The nanobody in this study covered a mostly helical patch on an Actinomycetota thiosulfate sulfurtransferase, where nonpolar side chains lie among polar and charged ones.

Target sequence: MVERPCASSGVRDRNRTRAQLMTDIDLTELTERRDELVVLDVRALWEFDGSYGNDCCRRQGHIPGAIHFDVQELLTMGEVEVRERLGLPEGTEVVAYCHSGSRSQMATQALRALGFNARNYRGSWHEYAASDLPLEI

Starting nanobody: EVQLVESGGGLVQPGGSLRLSCVGSGRFAFLYDAGWYRQAPGQEPEFLARIDFMGDTDYADSVKGRFTISRDLAKSTVYLQMDYLKPEDTAVYYCNALVAFSGREAWGQGTQVTVSS

Modelled complex:
Amino acid sequence: MVERPCASSGVRDRNRTRAQLMTDIDLTELTERRDELVVLDVRALWEFDGSYGNDCCRRQGHIPGAIHFDVQELLTMGEVEVRERLGLPEGTEVVAYCHSGSRSQMATQALRALGFNARNYRGSWHEYAASDLPLEI
Amino acid sequence: EVQLVESGGGLVQPGGSLRLSCVGSGRFAFLYDAGWYRQAPGQEPEFLARIDFMGDTDYADSVKGRFTISRDLAKSTVYLQMDYLKPEDTAVYYCNALVAFSGREAWGQGTQVTVSS
């Protein structure tokens, strides 16, 4: 479990690698393709269900239809169990997000090693919550 | 399979500095939870430092203030900066990391650090 200051950290990596740029997805593409994408929220459960979150975000919850999978569980759970929990074919395009993009970058890298077409929504909840887009709790 | 390879060891005078590197390779070599240990001849392995997946660090009292763990995830590398080295720091230094999706840890082969005048 990690608490981080909101507005001044995380999502902006001024020196993003070429690989990160190729696997990132922005809010525009995410929203335009929402029905085509599996979206994975890799935050803690209390962030996902909106019961607790960073003070800088006035809206709490998750992106509608997102599957919850805490990144700590994802990285420490066995490969077979991860596949069973996800229930997705290999190659599935999966968009991971967290609060600020750091946890979801880890999840994206790990999911790609498992064979998923994983991408990181780097703007994550910090950006999404600032928009007028719908949320769930 | 995950492999960890340490480098940067060597002979240094008391008061000197060394920087150790641990490079991970293989399918799940992400180094998101990794650390350093050392072992001198005839002694039990000693924990030195660890950095977790959130970037939080923990240090043994014996090295706090002198050793600094850091990492570069893009290069799959963990570092140990060792300053103000003493003869009692002489040991083989090992890196260790959790292997994603397995519940197991990987260990490097070790690199010798010798602090002697």

Both chains are numbered sequentially, without an antibody numbering scheme. Binder CDR1 lay against target Gln109, Ala110, Ala113 and Leu114, reaching Leu75, Glu79 and Met106 as well. CDR2 covered target Val71, Gln72, Arg103 and Met106, while CDR3 met the stretch from Leu74 to Val82, along with Ala110 and Leu114.

All structures and effects on binding were computed, and none was measured. Each mutant was built on and compared with the baseline, the best design up to that point.

## Arginine at position 30

F30R, in CDR1, was predicted to be severely damaging. Binder Phe30 had rested on target Gln109 and Ala110, whereas the mutant could not be placed reliably. A charged group probably suited this small helical surface poorly.

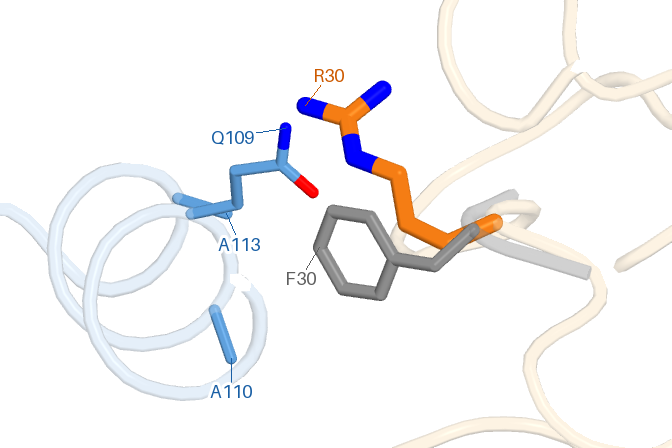
F30R near target Gln109, Ala110 and Ala113, with the old side chain gray, the new one orange and target residues blue. Here and below, any dashes link polar atoms that lie close in one sampled model; the text counts only contacts that most of the models share.

## Arginine at position 28

The CDR1 edit F28R was predicted to be harmful. Binder Phe28 had covered target Ala113 and Leu114. In a shifted pose, Arg28 took over from binder Arg27 a salt bridge to target Glu79, a hydrogen bond to the Ala113 backbone and an unfavorable proximity to Arg83. Polar contacts thus merely changed hands, and the lost nonpolar cover may explain the cost.

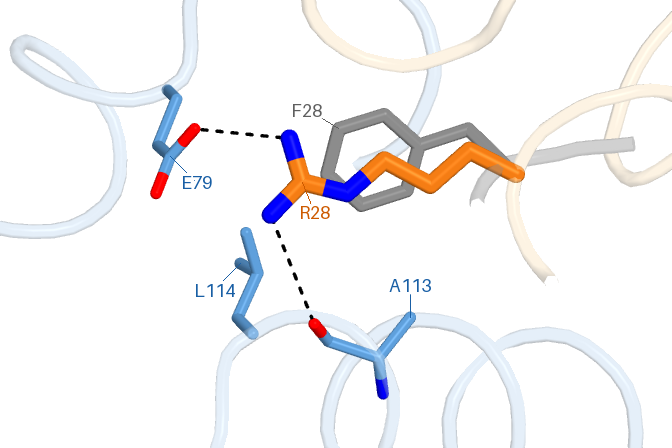
F28R beside target Glu79, Ala113 and Leu114.

## Tryptophan at position 101

In CDR3, F101W was predicted to be very harmful. Binder Phe101 had nestled among target Leu74, Glu79, Val82, Ala110 and Leu114, making backbone hydrogen bonds with Leu75 and Glu79. No dependable pose emerged with tryptophan, whose larger ring may not have fitted.

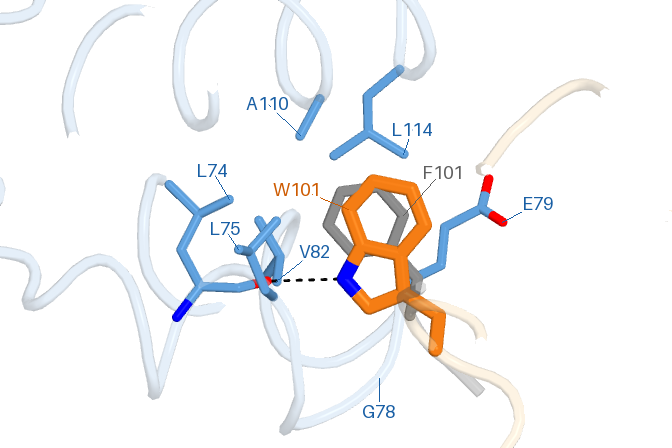
F101W among target Leu74, Leu75, Glu79, Val82, Ala110 and Leu114.

## Positions 28, 32 and 101

Together, F28L, Y32H and F101W were predicted to be damaging. Binder Tyr32, in CDR1, had lain against target Leu75 and Met106 and hydrogen-bonded to Gln109. With all these aromatic residues replaced, the pose was uncertain. F101W had been harmful alone, but the individual contributions here could not be separated.

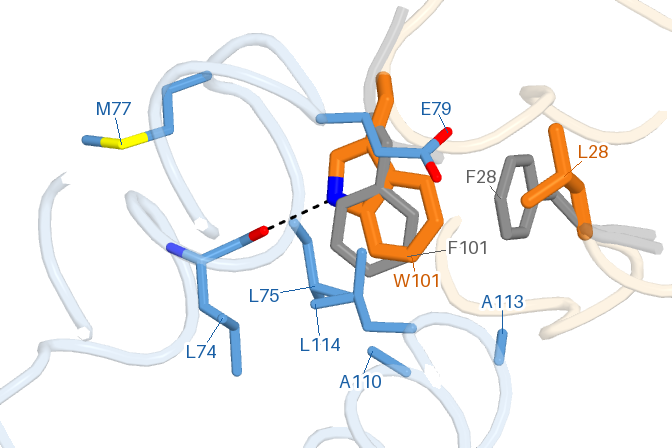
F101W and F28L near target Leu74, Glu79, Ala113 and Leu114.

## Threonine at position 102

S102T was predicted to be tolerated, with essentially no change. Ser102, in the binder's CDR3, had only grazed target Met77, and threonine made no persistent contact, so the added methyl group apparently had little to act on.

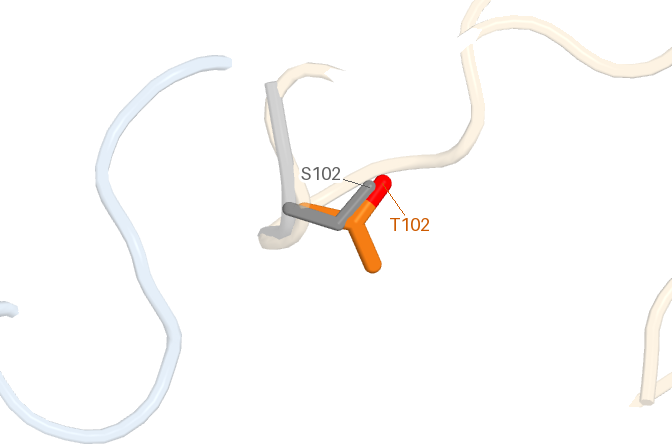
S102T, with no target residue close enough to be drawn.

## Leucine at position 53

The CDR2 edit F53L was predicted to be helpful and entered the baseline. Leucine kept the ring's contacts with target Val71, Gln72 and Met106, while binder Tyr32 lost its hydrogen bond to Gln109. These contacts did not explain the gain, though a smaller nonpolar group may have settled more easily.

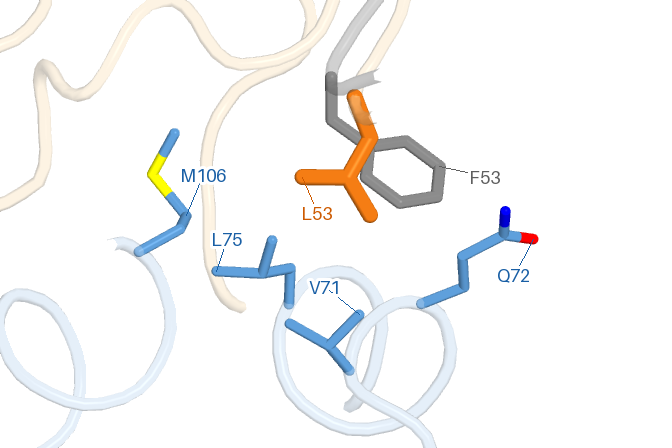
F53L against target Val71, Gln72, Leu75 and Met106.

## Leucine at position 30

F30L was predicted to be advantageous and was also carried forward. Binder Leu30 retained target Gln109 and Ala110 and reached Met106, suggesting that a branched aliphatic chain fitted this helix better than a ring. Elsewhere, binder Phe28 gained contact with target Glu79, binder Arg27 lost its bond to Ala113, and binder Phe101 lost contact with Leu74.

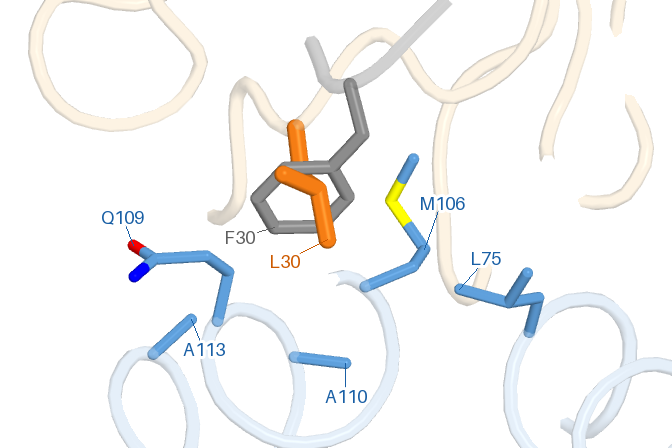
F30L beside target Met106, Gln109 and Ala110.

## Serine at position 101

F101S was predicted to be highly damaging. Binder Phe101 had contacted target Val82, Ala110 and Leu114, but serine yielded no credible pose. A small polar residue presumably left this hydrophobic pocket unfilled.

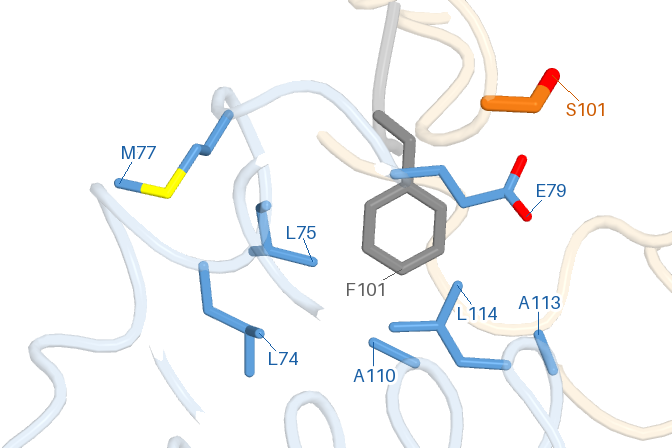
F101S, laid onto the earlier design's pose, near target Leu75, Ala110 and Leu114.

## Glycine at position 53

L53G was predicted to be very harmful. In this baseline, binder Leu53 lay against target Val71, Leu75 and Met106, whereas glycine only brushed Met106. Although leucine had improved on phenylalanine, the site evidently still needed some nonpolar bulk. Glycine may also have loosened the loop.

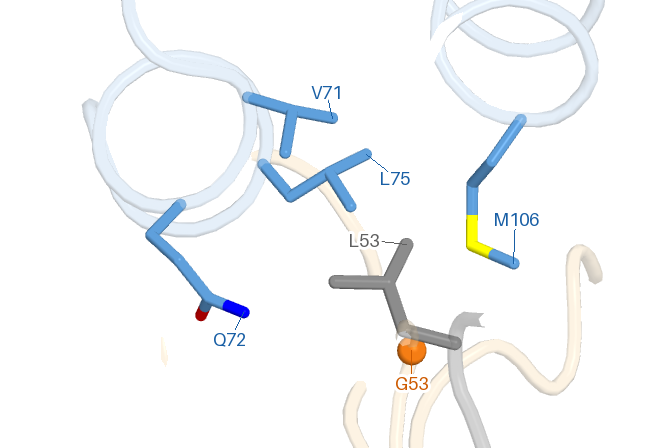
L53G near target Val71, Leu75 and Met106.

## Isoleucine at position 101

The edit F101I was predicted to be severely harmful. Binder Phe101's fit against target Val82, Ala110 and Leu114 gave way to an uncertain pose. Hydrophobicity alone seemed insufficient, perhaps because isoleucine branches near the backbone and lacks the ring's reach.

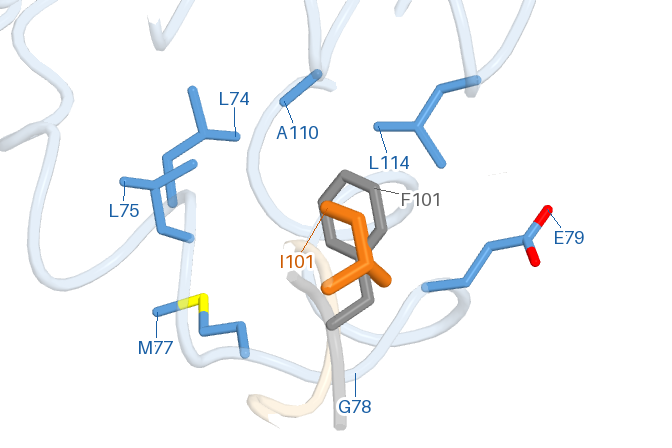
F101I among target Leu74, Leu75, Ala110 and Leu114.

## Tyrosine at position 30

L30Y was predicted to be strongly damaging. Binder Tyr30 lost leucine's contact with target Met106, kept Gln109 and Ala110, and added Ala113 and a hydrogen bond to the Gln109 backbone. Binder Arg27 and Phe101 also regained contacts. These additions did not account for the outcome, but a bulky, polar-tipped ring may have been costly to accommodate.

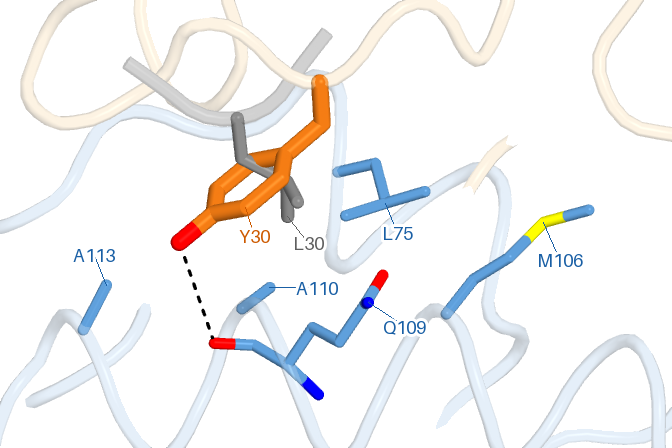
L30Y against target Met106, Gln109, Ala110 and Ala113.

## Positions 30, 56 and 101

The combination of L30Y, D56A and F101N was predicted to be very damaging, and no reliable pose was found. Binder Asp56, in CDR2, had only skimmed target Arg4. Likelier causes were the tyrosine, already harmful alone, and a polar asparagine facing target Val82 and Leu114, though this mutant could not distinguish them.

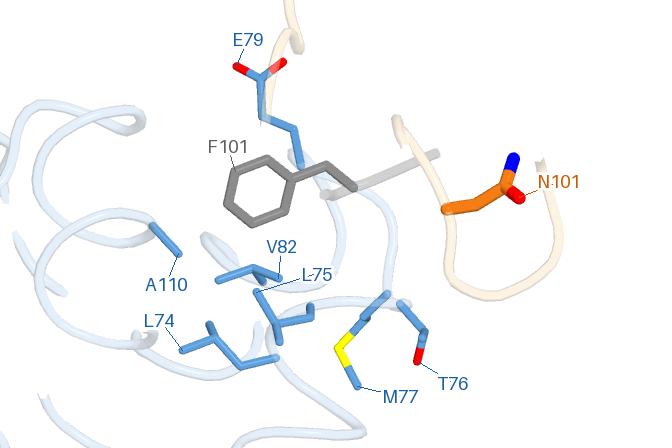
F101N, laid onto the earlier design's pose, near target Leu74, Val82 and Ala110.

## Leucine at position 32

Y32L was predicted to be highly harmful. Leucine still touched target Leu75 and Met106, but binder Leu30 lost Met106, and binder Leu53 exchanged Leu75 for Gln72. The tyrosine ring may therefore have supported its neighbors' packing as well as its own. Its hydrogen bond to target Gln109 was already absent from the baseline.

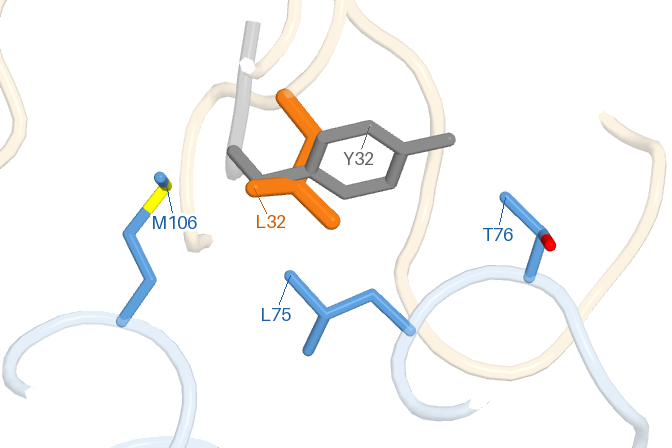
Y32L beside target Leu75, Thr76 and Met106.

## Leucine at position 101

F101L was predicted to be severely damaging. Binder Leu101 preserved the backbone hydrogen bond to target Leu75 and the contacts with Ala110 and Leu114, but touched Leu74 instead of Val82. Binder Arg27 regained its bond to target Ala113. Even in a plausible pose, leucine seemingly could not fill the pocket as the flat ring had.

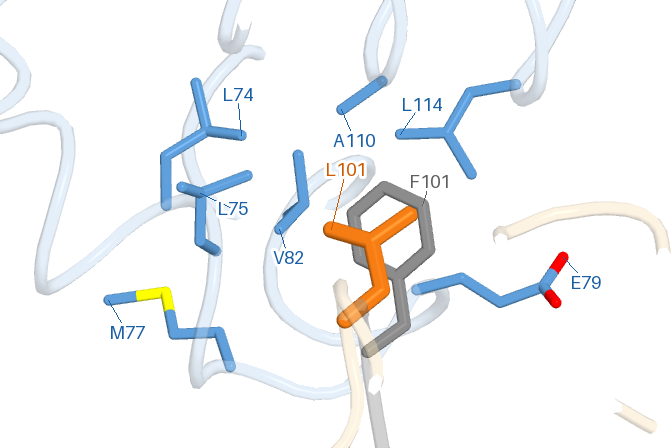
F101L among target Leu74, Leu75, Val82, Ala110 and Leu114.

## Positions 30, 54 and 99

Jointly, L30I, M54E and V99I were predicted to be helpful, and all entered the baseline. Binder Ile30 kept target Gln109 and Ala110 while trading Met106 for Ala113. In CDR2, Glu54 retained methionine's contact with target Arg103 and added a salt bridge to it. In CDR3, Ile99 scarcely reached target Leu75, like the valine before it. Elsewhere, binder Phe101 gained target Glu79, and binder Leu53 lost Val71 and Met106. The charge pairing was a plausible contributor, but no edit was tested alone.

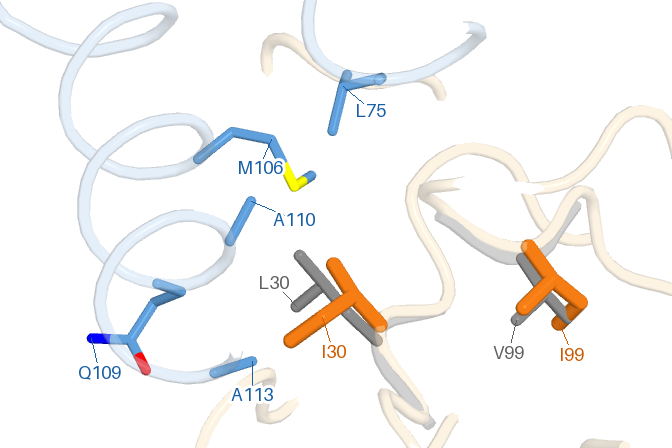
L30I and V99I near target Leu75, Gln109, Ala110 and Ala113.

## Positions 100, 101 and 102

The adjacent CDR3 edits A100I, F101A and S102N were predicted to be very harmful as a set, leaving the pose unresolved. Binder Ala100 and Ser102 had made only glancing contact with target Leu75. Removing the Phe101 ring from target Glu79, Val82, Ala110 and Leu114 was the likeliest cause, although it was not isolated.

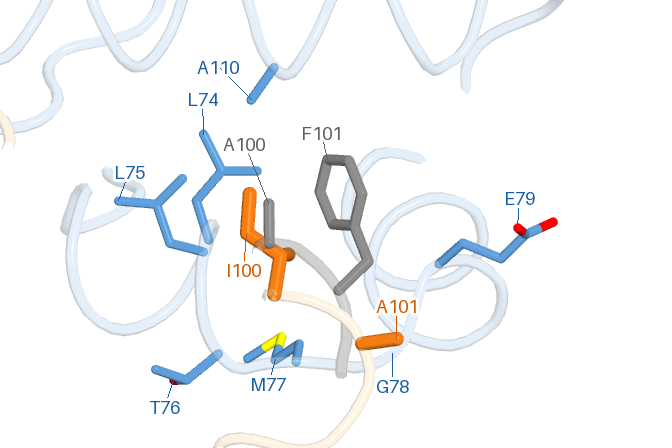
F101A and A100I, laid onto the earlier design's pose, near target Leu75, Glu79 and Ala110.

## Positions 28, 32 and 101

F28Y, Y32T and F101T together were predicted to be strongly damaging. No trustworthy pose was obtained. The mutant added a hydroxyl to the ring that had covered target Ala113 and Leu114, and put small polar residues where rings had met Leu75, Met106 and Val82. Any of these changes could have contributed.

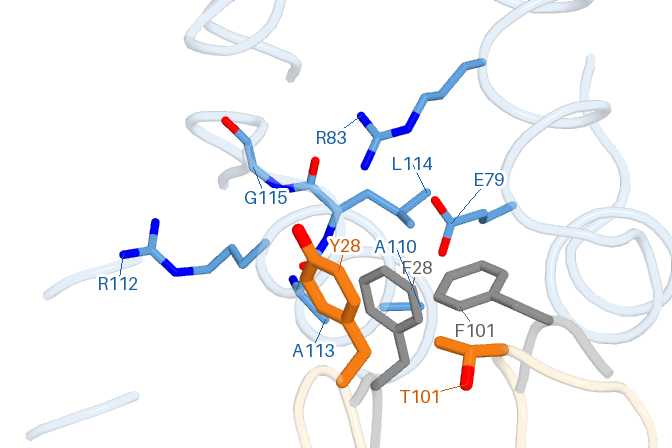
F101T and F28Y, laid onto the earlier design's pose, near target Glu79, Ala110, Ala113 and Leu114.

## The best design and the target's preferences

The best design differed from the start by F30I, F53L, M54E and V99I. It was predicted to bind far better, with a confidently modelled interface.

Final nanobody: EVQLVESGGGLVQPGGSLRLSCVGSGRFAILYDAGWYRQAPGQEPEFLARIDLEGDTDYADSVKGRFTISRDLAKSTVYLQMDYLKPEDTAVYYCNALIAFSGREAWGQGTQVTVSS

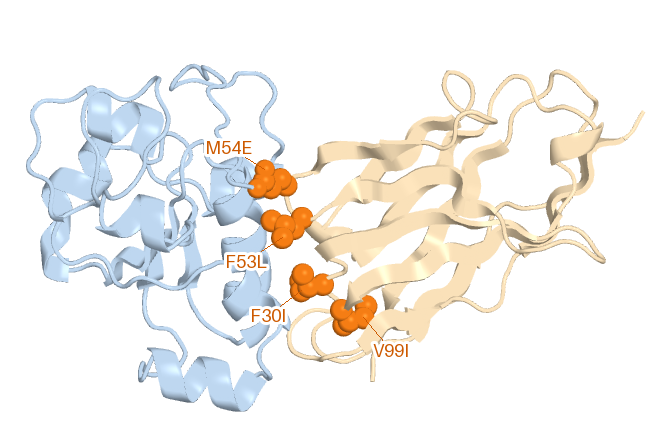
The whole final complex, with the target pale blue, the binder pale orange and side chains differing from the start as orange spheres.

The predictions favored a closely fitted nonpolar interface with charge pairs alongside. Binder position 101 needed phenylalanine against target Val82, Ala110 and Leu114, with a backbone hydrogen bond to Leu75. Larger, aliphatic and polar replacements all fared badly. Binder Phe28 over target Ala113 and Leu114, and binder Tyr32 over Leu75 and Met106, were also best retained.

Medium-sized aliphatic residues were favored at binder position 30, facing target Gln109 and Ala110, and at position 53, which finally lay against Leu75 and Arg103. The best design also paired binder Arg27 with target Glu79 and binder Glu54 with target Arg103, and set framework Leu73 against target Met106 and Gln109, though none of these was tested separately. The predictions argued against arginine at binder positions 28 and 30, tyrosine at 30, leucine at 32, glycine at 53 and any of the tested substitutes for Phe101.